# Nanobody mutations at the surface of the chaperone FliS

The target is FliS from Tatumella, a flagellar export chaperone.

Target sequence: MKSMTGANAYATISVESAVLSASQSQLTTLLFEGALNALAQARLYIDDGNIKGKGPALSRAMNIIENGLKGPLLEWREDPLAAQLISLYDYMVFRLLQASLHNDAAAVSEAERLLKDITSGWKQSLQLPSGQEGSL

The starting binder is a 120-residue nanobody (VHH): QVQLVESGGGLVQAGGSLRLSCAASGSVSNILAMGWYRQAPGKQREVVATSFGGRFTSYADSVKGRFTISRDNDKNTVDLQMNNLKPEDTADYYCRALVVESIFGFGDYWGQGTQVTVSS

The predicted pose of the binder on its target:
């Protein structure tokens, strides 16, 4: 008659505690990493033929990309760099929809590679001195 | 919440230089982007320059090569160095910041502006 095991409850509390303890500078990094983790899971599920795991993993990745990463840029879309990022995120979601429809692990891998490149560029940008010029 | 305060505007002769500064205060630890916009009387507000993450920059075509945006992460400021100013650069200049405030919450903030007048 237990509604929840101790291990399950502990795992839930640990995730919420990590999010609540993250600094403001870490929130964007958590979004990138969360999307990358979901993509890696989706790719493995597709490769293993695990239809039950595939859908939720792809949905989680697309939600983070659309609402967490793209959403804030929409008010800035007149800026050329923001517009480029929006287009890349839209392309990733398009490829992930193709992956869901056709069990296409290569489409997931492409979205994963693009997101890794953006994530690496973002992290490098935060570590470099101001005044240097770069593009994504 | 984030507050943005611009400074450094004024009157300058054509061909001159001016440096605008924008200071961010409040919950400033996760500013995703900062930028400069301008609005001349009777015209639409337009983007001038943007800094993403501290070093990735974007410029309007009309200011490339003349204006430089730079960000000081220690002071949470973004500056606009404006060189070779022209009368058409006359406008109110506004600072803007995009801030990540929670896992899916974002703030979009504007300063009150600083006037730049370029005389011929």
């Amino acid at each position: 008659m237990k509604s929840m095991t101790g291990a399950n409850a502990y795992a839930t509390i640990s995730v919420e505690s990590a999010v609540l303890s993250a600094s403001q500078s870490q929130l964007t990094t958590l979004l990138f990493e969360g999307a990358l983790n979901a993509l890696a899971q989706a790719r493995l599920y597709i490769d293993d033929g695990n239809i039950k795991g595939k859908g939720p993993a792809l949905s989680r990745a697309m939600n983070i990309i659309e609402n967490g990463l793209k959403g804030p840029l929409l008010e800035w879309r007149e800026d050329p760099l923001a517009a480029q990022l929006i287009s890349l995120y839209d392309y990733m979601v398009f490829r992930l929809l193709q992956a869901s429809l056709h069990n296409d692990a290569a489409a997931v891998s492409e979205a994963e590679r693009l997101l890794k490149d953006i994530t690496s560029g973002w992290k490098q940008s935060l570590q470099l001195p101001s005044g240097q010029e770069g593009s994504l | 919440q984030v507050q943005l305060v611009e400074s450094g505007g004024g009157l300058v002769q054509a061909g001159g230089s001016l440096r605008l500064s924008c200071a961010a205060s409040g919950s400033v630890s996760n500013i995703l982007a900062m930028g400069w916009y301008r609005q001349a009387p009777g015209k639409q507000r337009e983007v001038v320059a943007t800094s993403f993450g501290g070093r990735f920059t974007s410029y309007a075509d009309s200011v490339k090569g003349r204006f430089t945006i730079s960000r000081d992460n220690d002071k949470n400021t973004v500056d606009l160095q404006m060189n070779n100013l022209k009368p058409e650069d006359t406008a109110d200049y506004y600072c803007r910041a995009l801030v990540v405030e929670s896992i899916f919450g974002f703030g979009d903030y504007w300063g009150q502006g600083t006037q730049v007048t370029v005389s011929s």

The site is mainly helical. It includes hydrophobic residues such as Leu27, Leu31, Pro72 and Leu81, an acidic loop spanning Glu75 to Asp79, and a helix end around Ser125. Both chains are numbered sequentially, without an antibody numbering scheme.

All structures and binding effects here are computed, not measured, and may be mistaken. Each trial mutates the template, meaning the best design so far, and is compared with it.

## 1. Val100Ile and Phe106Trp

In the binder's CDR3, Val100 rests against target Leu27 and Phe106 against target Pro72. With Val100Ile and Phe106Trp together, predicted binding is greatly improved.

Ile100 now reaches Pro72 as well as Leu27, and Trp106 covers Gly71 as well as Pro72. The larger side chains probably bury more of this nonpolar surface, although the trial cannot divide the credit between them. Both enter the template.

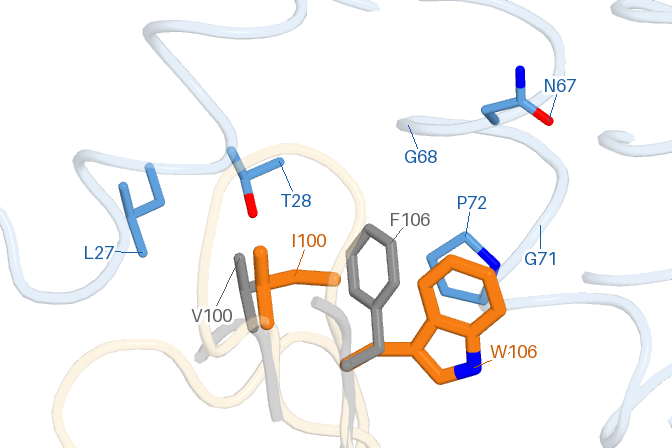
Val100Ile and Phe106Trp near target Leu27, Gly71 and Pro72, with old side chains in gray, new ones in orange and target residues in blue. Only one of the repeated predictions is pictured each time, with dashes for its possible hydrogen bonds; the text counts only contacts that most of the models share.

## 2. Thr50Val

Binder Thr50, in CDR2, lies against target Trp76 and Asp79 and hydrogen-bonds to the latter. The Thr50Val variant is predicted to be a much weaker binder than the template.

No reliable binding arrangement emerges. Valine resembles threonine in shape but has a methyl in place of the hydroxyl, which probably leaves the Asp79 carboxylate short of a partner. Thr50 stays.

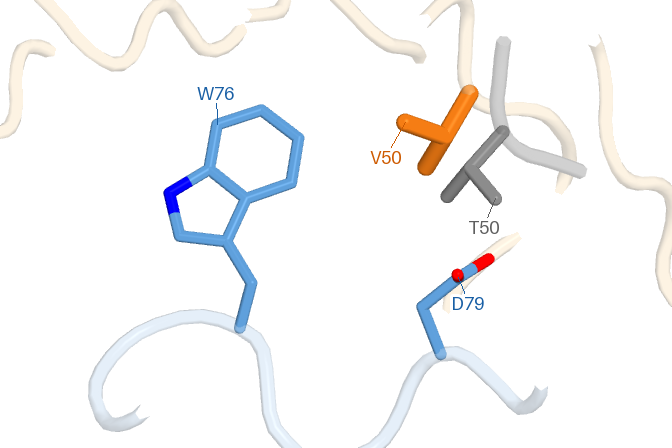
Thr50Val beside target Trp76 and Asp79.

## 3. Ile103Leu

Ile103, in CDR3, contacts target Leu31. Once Ile103Leu is made, the modelled interaction is strengthened.

Leu103 touches target Leu30 as well as Leu31. Leucine branches farther from the backbone than isoleucine does, which may suit this hydrophobic helix face better. The mutation is carried forward.

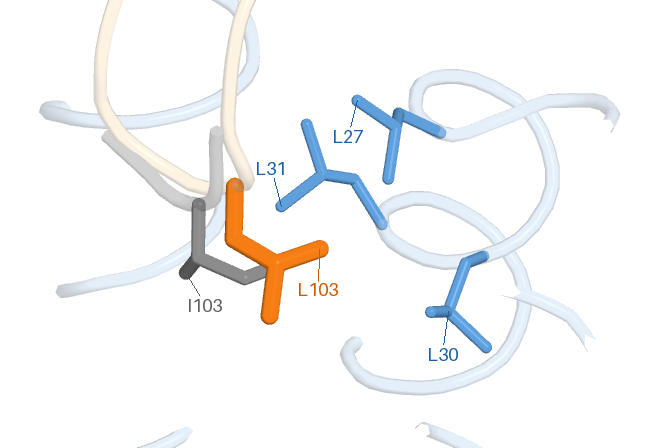
Ile103Leu with target Leu27, Leu30 and Leu31.

## 4. Trp106Asp

The CDR3 residue Trp106 covers target Gly71 and Pro72. With Trp106Asp included, the binder is expected to underperform the template by a wide margin.

The variant cannot be placed on the target with confidence. Aspartate removes a broad ring from a nonpolar patch and brings negative charge near target Glu75, and either could be costly. The template keeps Trp106.

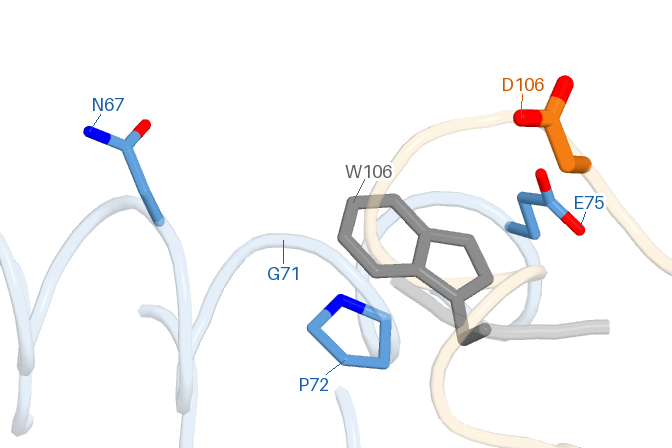
Trp106Asp, overlaid on the template's pose, near target Gly71, Pro72 and Glu75.

## 5. Arg96Tyr

Arg96, at the base of CDR3, forms a salt bridge with target Glu78, hydrogen-bonds to the Glu75 backbone and leans on Trp76. Given Arg96Tyr, the variant is expected to fall far short of the template in binding.

Its position on the target is uncertain. Tyrosine could pack against a tryptophan, but it lacks the positive charge and flexible reach that probably suit this acidic loop. Arg96 is retained.

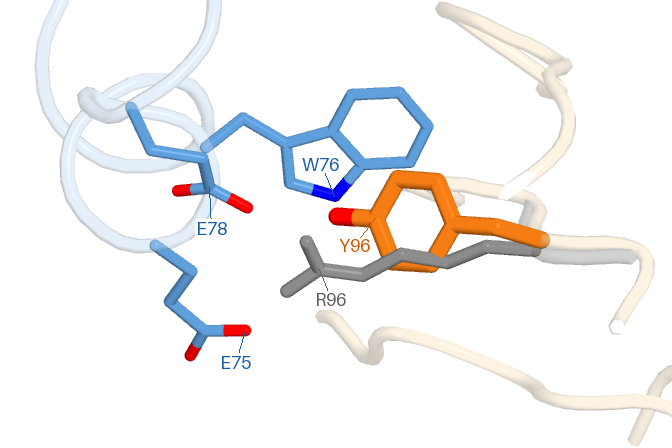
Arg96Tyr, superimposed on the template's pose, with target Glu75, Trp76 and Glu78.

## 6. Phe56Leu

Phe56, in CDR2, sits against target Gly121 and Ser125. After Phe56Leu, the binder is predicted to hold the target more tightly than the template does.

Leu56 gives up Gly121 but still touches Ser125, and the backbones of binder Gly54, Arg55 and Leu56 each gain a hydrogen bond to that serine. The smaller side chain may let CDR2 settle closer to the end of the helix. Leu56 joins the template.

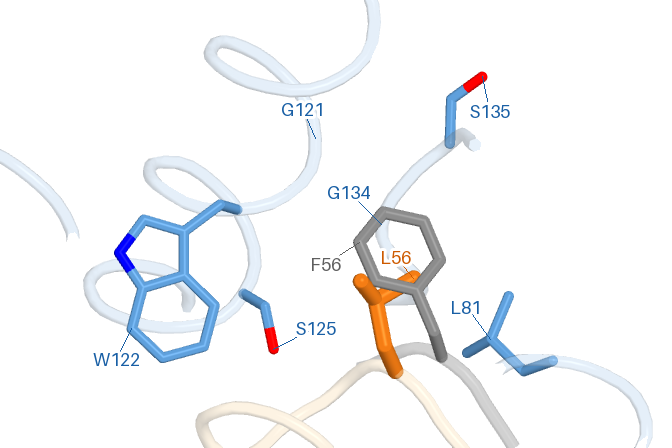
Phe56Leu near target Gly121, Trp122 and Ser125.

## 7. Ser29Ile

Ser29, in CDR1, only grazes target Gln24 and Ser25. In predicted binding, the Ser29Ile variant is essentially unchanged.

Ile29 makes similarly faint contact with Ser23 and Gln24. At this polar edge of the site, the added hydrophobic bulk apparently finds little to bury. The mutation is not adopted.

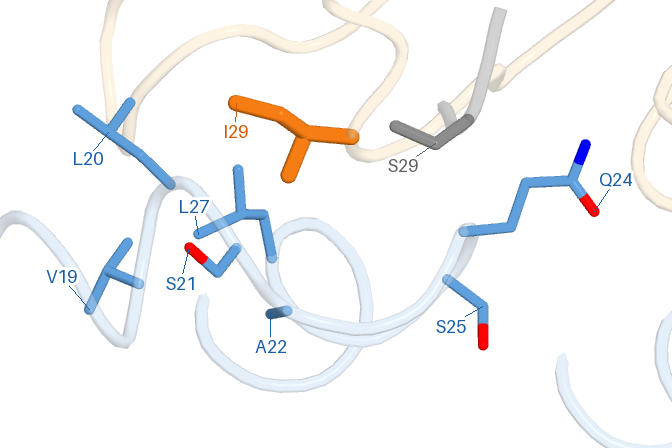
Ser29Ile alongside target Ala22, Gln24 and Ser25.

## 8. Asn30Lys

Asn30, also in CDR1, hydrogen-bonds to the target backbone from Gln24 through Leu27 and nestles against Gln24, Ser25 and Leu27. The Asn30Lys variant is modelled as a far weaker binder than the template.

No dependable pose is found. The short asparagine amide can both donate and accept hydrogen bonds, which suits exposed backbone near the start of a helix. The longer lysine side chain only donates and probably cannot reproduce this fit. Asn30 remains.

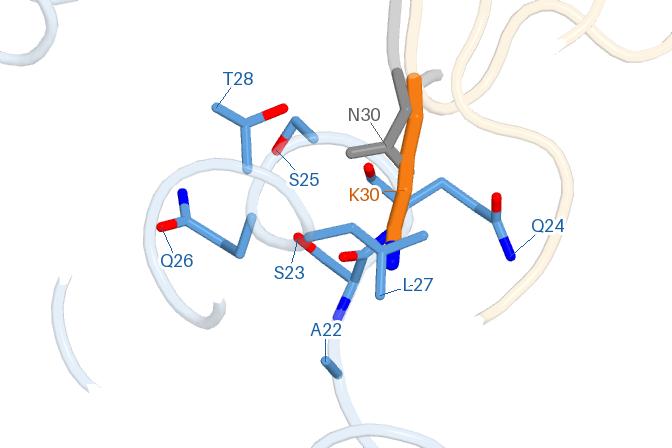
Asn30Lys, laid onto the template's pose, with target Gln24, Ser25, Gln26 and Leu27.

## 9. Phe52Leu and Phe104Glu

Phe52, in CDR2, contacts target Asp79, Leu81 and Ala82, and its backbone hydrogen-bonds to Ser125. Phe104, in CDR3, lies across target Ile64, Asn67 and Gly68. Once Phe52Leu and Phe104Glu are made, the predicted interaction is severely undermined.

The variant has no convincing placement. Two aromatic rings are lost, and one is replaced by a charge over a partly hydrophobic surface. Either mutation could be responsible, and neither is kept.

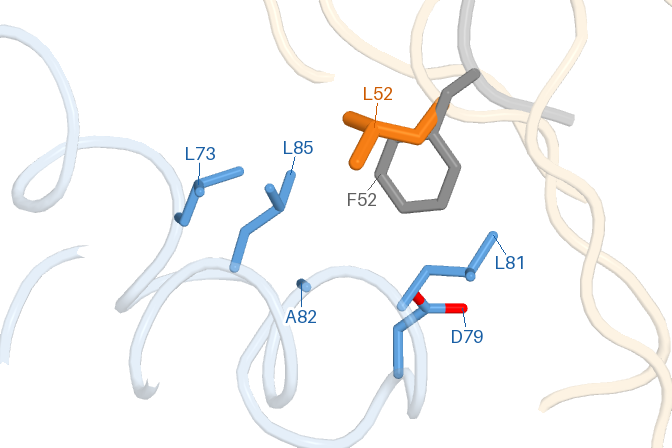
Phe52Leu with target Asp79, Leu81 and Ala82.

## 10. Ala97Val

Ala97, in CDR3, has only marginal contact with target Trp76. With Ala97Val in place, the binder is predicted to outbind the template.

Val97 is just as marginal a contact. Framework Val47 gains contact with target Asp79, while binder Tyr37 loses its hydrogen bond to Glu78 and Asn30 its packing against Gln24. These changes do not explain the gain, although valine might steady the base of CDR3. Val97 is carried forward.

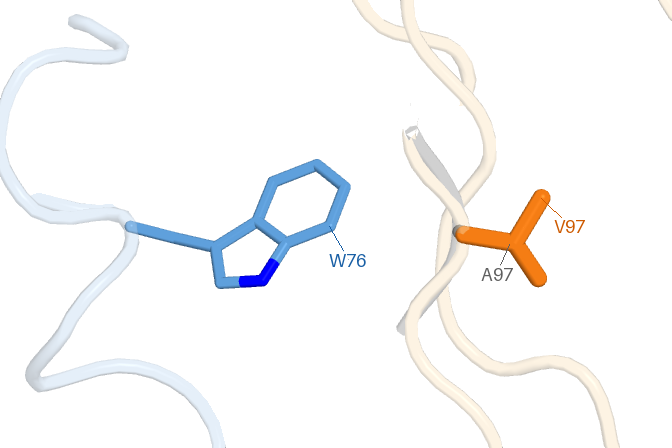
Ala97Val near target Trp76.

## 11. Ile100Tyr

Ile100, in CDR3, spans target Leu27 and Pro72. Given Ile100Tyr, the variant is expected to roughly equal the template in binding.

Tyr100 keeps both contacts, adds Thr28, Leu31 and Gly68, and hydrogen-bonds to the Gly68 backbone. However, binder Asn30 and Ile31 lose hydrogen bonds to target Ser25. The local gains may be offset by this loss in CDR1, so more contact need not mean better predicted binding. Ile100 stays.

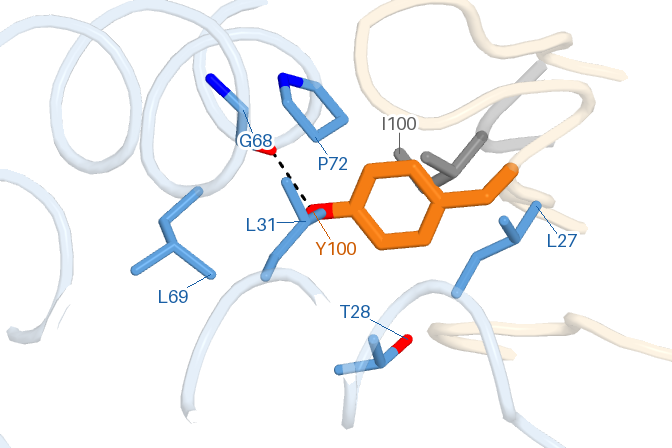
Ile100Tyr among target Leu27, Thr28, Leu31, Gly68 and Pro72.

## 12. Trp106Phe

Trp106 still lies over target Gly71 and Pro72, and Trp106Phe restores the starting residue at this CDR3 position. After this mutation, the binder is predicted to hold the target more loosely than the template does.

Phe106 touches the same residues, while binder Ser29 loses its backbone hydrogen bond to target Ser25. Together with the aspartate variant, this suggests that the patch prefers a broad aromatic face, and that tryptophan contributed to the gain in trial 1. Trp106 is retained.

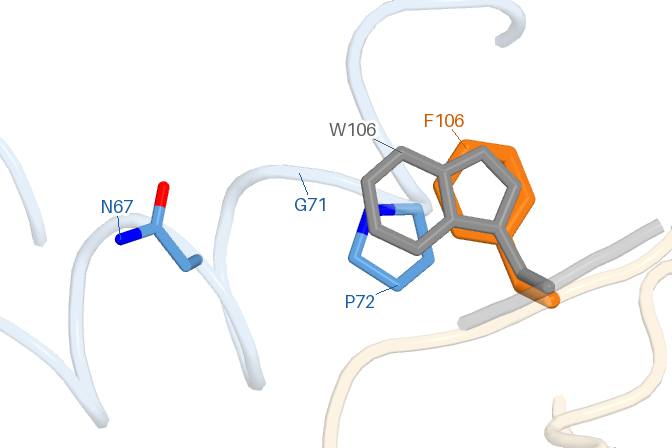
Trp106Phe with target Asn67, Gly71 and Pro72.

## 13. Phe52Leu

Phe52Leu is now made alone, replacing the CDR2 ring that contacts target Asp79, Leu81 and Ala82. Predicted binding is greatly impaired.

Leu52 keeps only the Leu81 contact and loses the backbone hydrogen bond to Ser125. The binder shifts, and its Ser29 and Ile31 lose hydrogen bonds to target Ser25. The ring probably helps seat the whole nanobody. This mutation could account for trial 9 by itself, so the effect of Phe104Glu remains unknown. Phe52 stays.

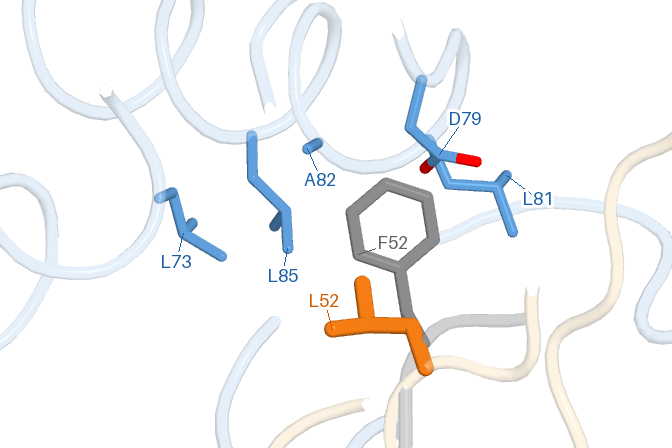
Phe52Leu near target Leu73, Asp79, Leu81 and Ala82.

## 14. Arg55Gly

Arg55, in CDR2, runs along target Ser125, Gln127, Leu128 and Pro129. Its backbone hydrogen-bonds to Ser125 and its side chain to the Leu128 backbone. The Arg55Gly variant is predicted to be a much weaker binder than the template.

Gly55 makes no consistent target contact, and CDR1 loses hydrogen bonds to Ser25, although binder Tyr37 regains its bond to Glu78. Removing the long side chain and making the backbone more flexible probably loosens this end of the interface. Arg55 is kept.

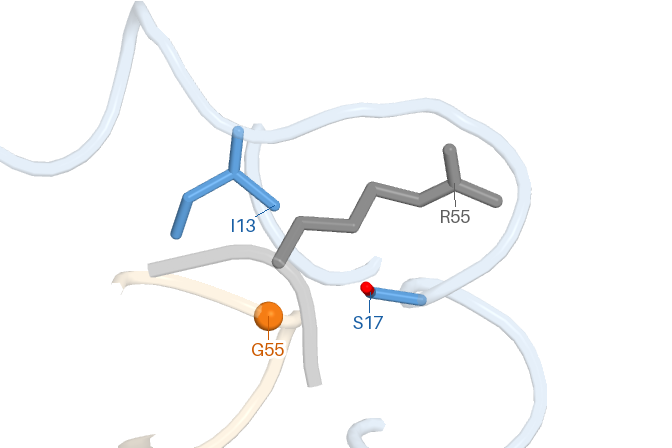
Arg55Gly, with the template laid onto the variant's pose, and target Ile13 and Ser17.

## 15. Thr50His

Thr50, in CDR2, still touches target Trp76 and hydrogen-bonds to Asp79. Once Thr50His is made, the modelled interaction is greatly weakened.

His50 preserves these contacts, including the hydrogen bond. However, binder Val47 loses contact with Glu78 and Asp79, and Arg55 loses a backbone hydrogen bond to Ser125. The bulkier ring may push its neighbors away from the target. Taken with the valine variant, this suggests a need for both small size and hydrogen bonding. Thr50 remains.

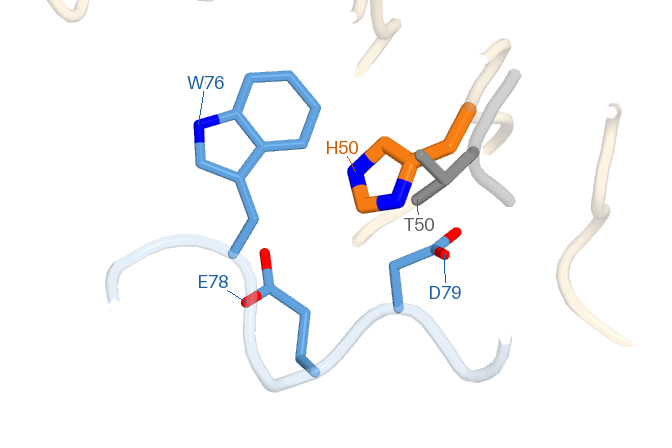
Thr50His with target Trp76, Glu78 and Asp79.

## 16. Arg55Val and Ser102Arg

Arg55, in CDR2, engages the target between Ser125 and Pro129, whereas Ser102, in CDR3, only brushes Leu27. With Arg55Val and Ser102Arg included, the binder is expected to perform far below the template.

Val55 touches Ser125 and Leu128 but makes none of the arginine's hydrogen bonds, and Arg102 remains peripheral. The binder moves, and CDR1 again loses bonds to Ser25. The glycine variant makes the loss of Arg55 a plausible cause, but Ser102Arg is not tested alone. Neither mutation is adopted.

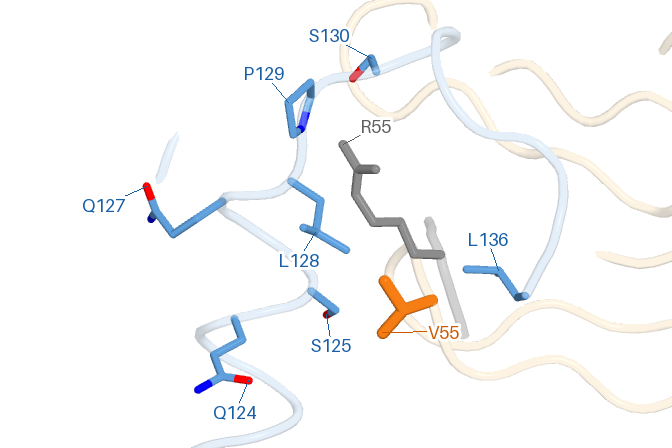
Arg55Val beside target Ser125, Gln127, Leu128 and Pro129.

## 17. Thr50His and Ile100Pro

Thr50, in CDR2, contacts target Trp76 and Asp79, and Ile100, in CDR3, contacts Leu27 and Pro72. Given Thr50His and Ile100Pro, the variant is expected to bind far less well than the template.

No trustworthy pose results. Thr50His already carries a large predicted penalty. Proline may also distort CDR3, but its effect cannot be separated. The template is unchanged.

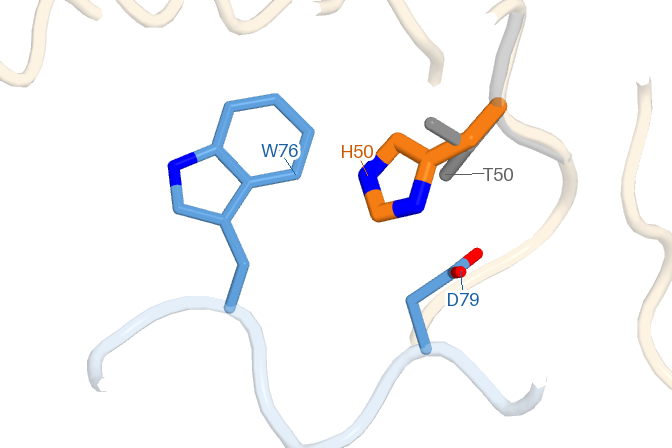
Thr50His, overlaid on the template's pose, with target Trp76 and Asp79.

## The best design

The best design is the template from trial 10, which carries Phe56Leu, Ala97Val, Val100Ile, Ile103Leu and Phe106Trp. It is predicted to bind far better than the starting nanobody, and its interface is modelled with confidence.

Final sequence: QVQLVESGGGLVQAGGSLRLSCAASGSVSNILAMGWYRQAPGKQREVVATSFGGRLTSYADSVKGRFTISRDNDKNTVDLQMNNLKPEDTADYYCRVLVIESLFGWGDYWGQGTQVTVSS

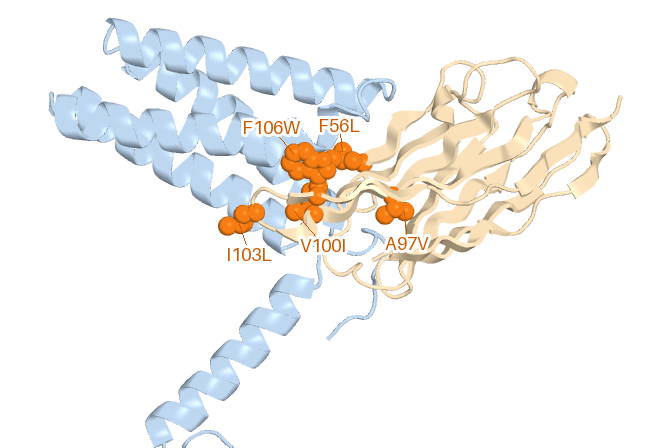
The final complex, with the target in pale blue, the binder in pale orange and side chains that differ from the start as orange spheres.

## What the predictions favor

On the helical surface around target Leu27, Leu31 and Pro72, the predictions favor hydrophobic CDR3 side chains: tryptophan at binder position 106, leucine at 103, and isoleucine or tyrosine at 100. Phe104 also covers this surface, though its importance is not isolated. Valine is preferred to alanine at 97, probably for an indirect reason.

At the target's acidic loop, they favor the positive charge of binder Arg96, the small hydrogen-bonding side chain of Thr50, and the Phe52 ring against neighboring Leu81 and Ala82. At the flanks, they favor polar anchors to the target backbone, with binder Asn30 near Ser25 and Arg55 near Ser125 and Leu128. Leucine at 56 appears to leave room for CDR2 to hydrogen-bond with Ser125, while position 29 tolerates either serine or isoleucine.

The predictions disfavor an acidic or smaller residue at 106, a bulky or nonpolar one at 50, shrinking the side chains at 52 or 55, and replacing Asn30 with lysine or Arg96 with tyrosine. New contacts appear to help only when the existing anchors stay in place.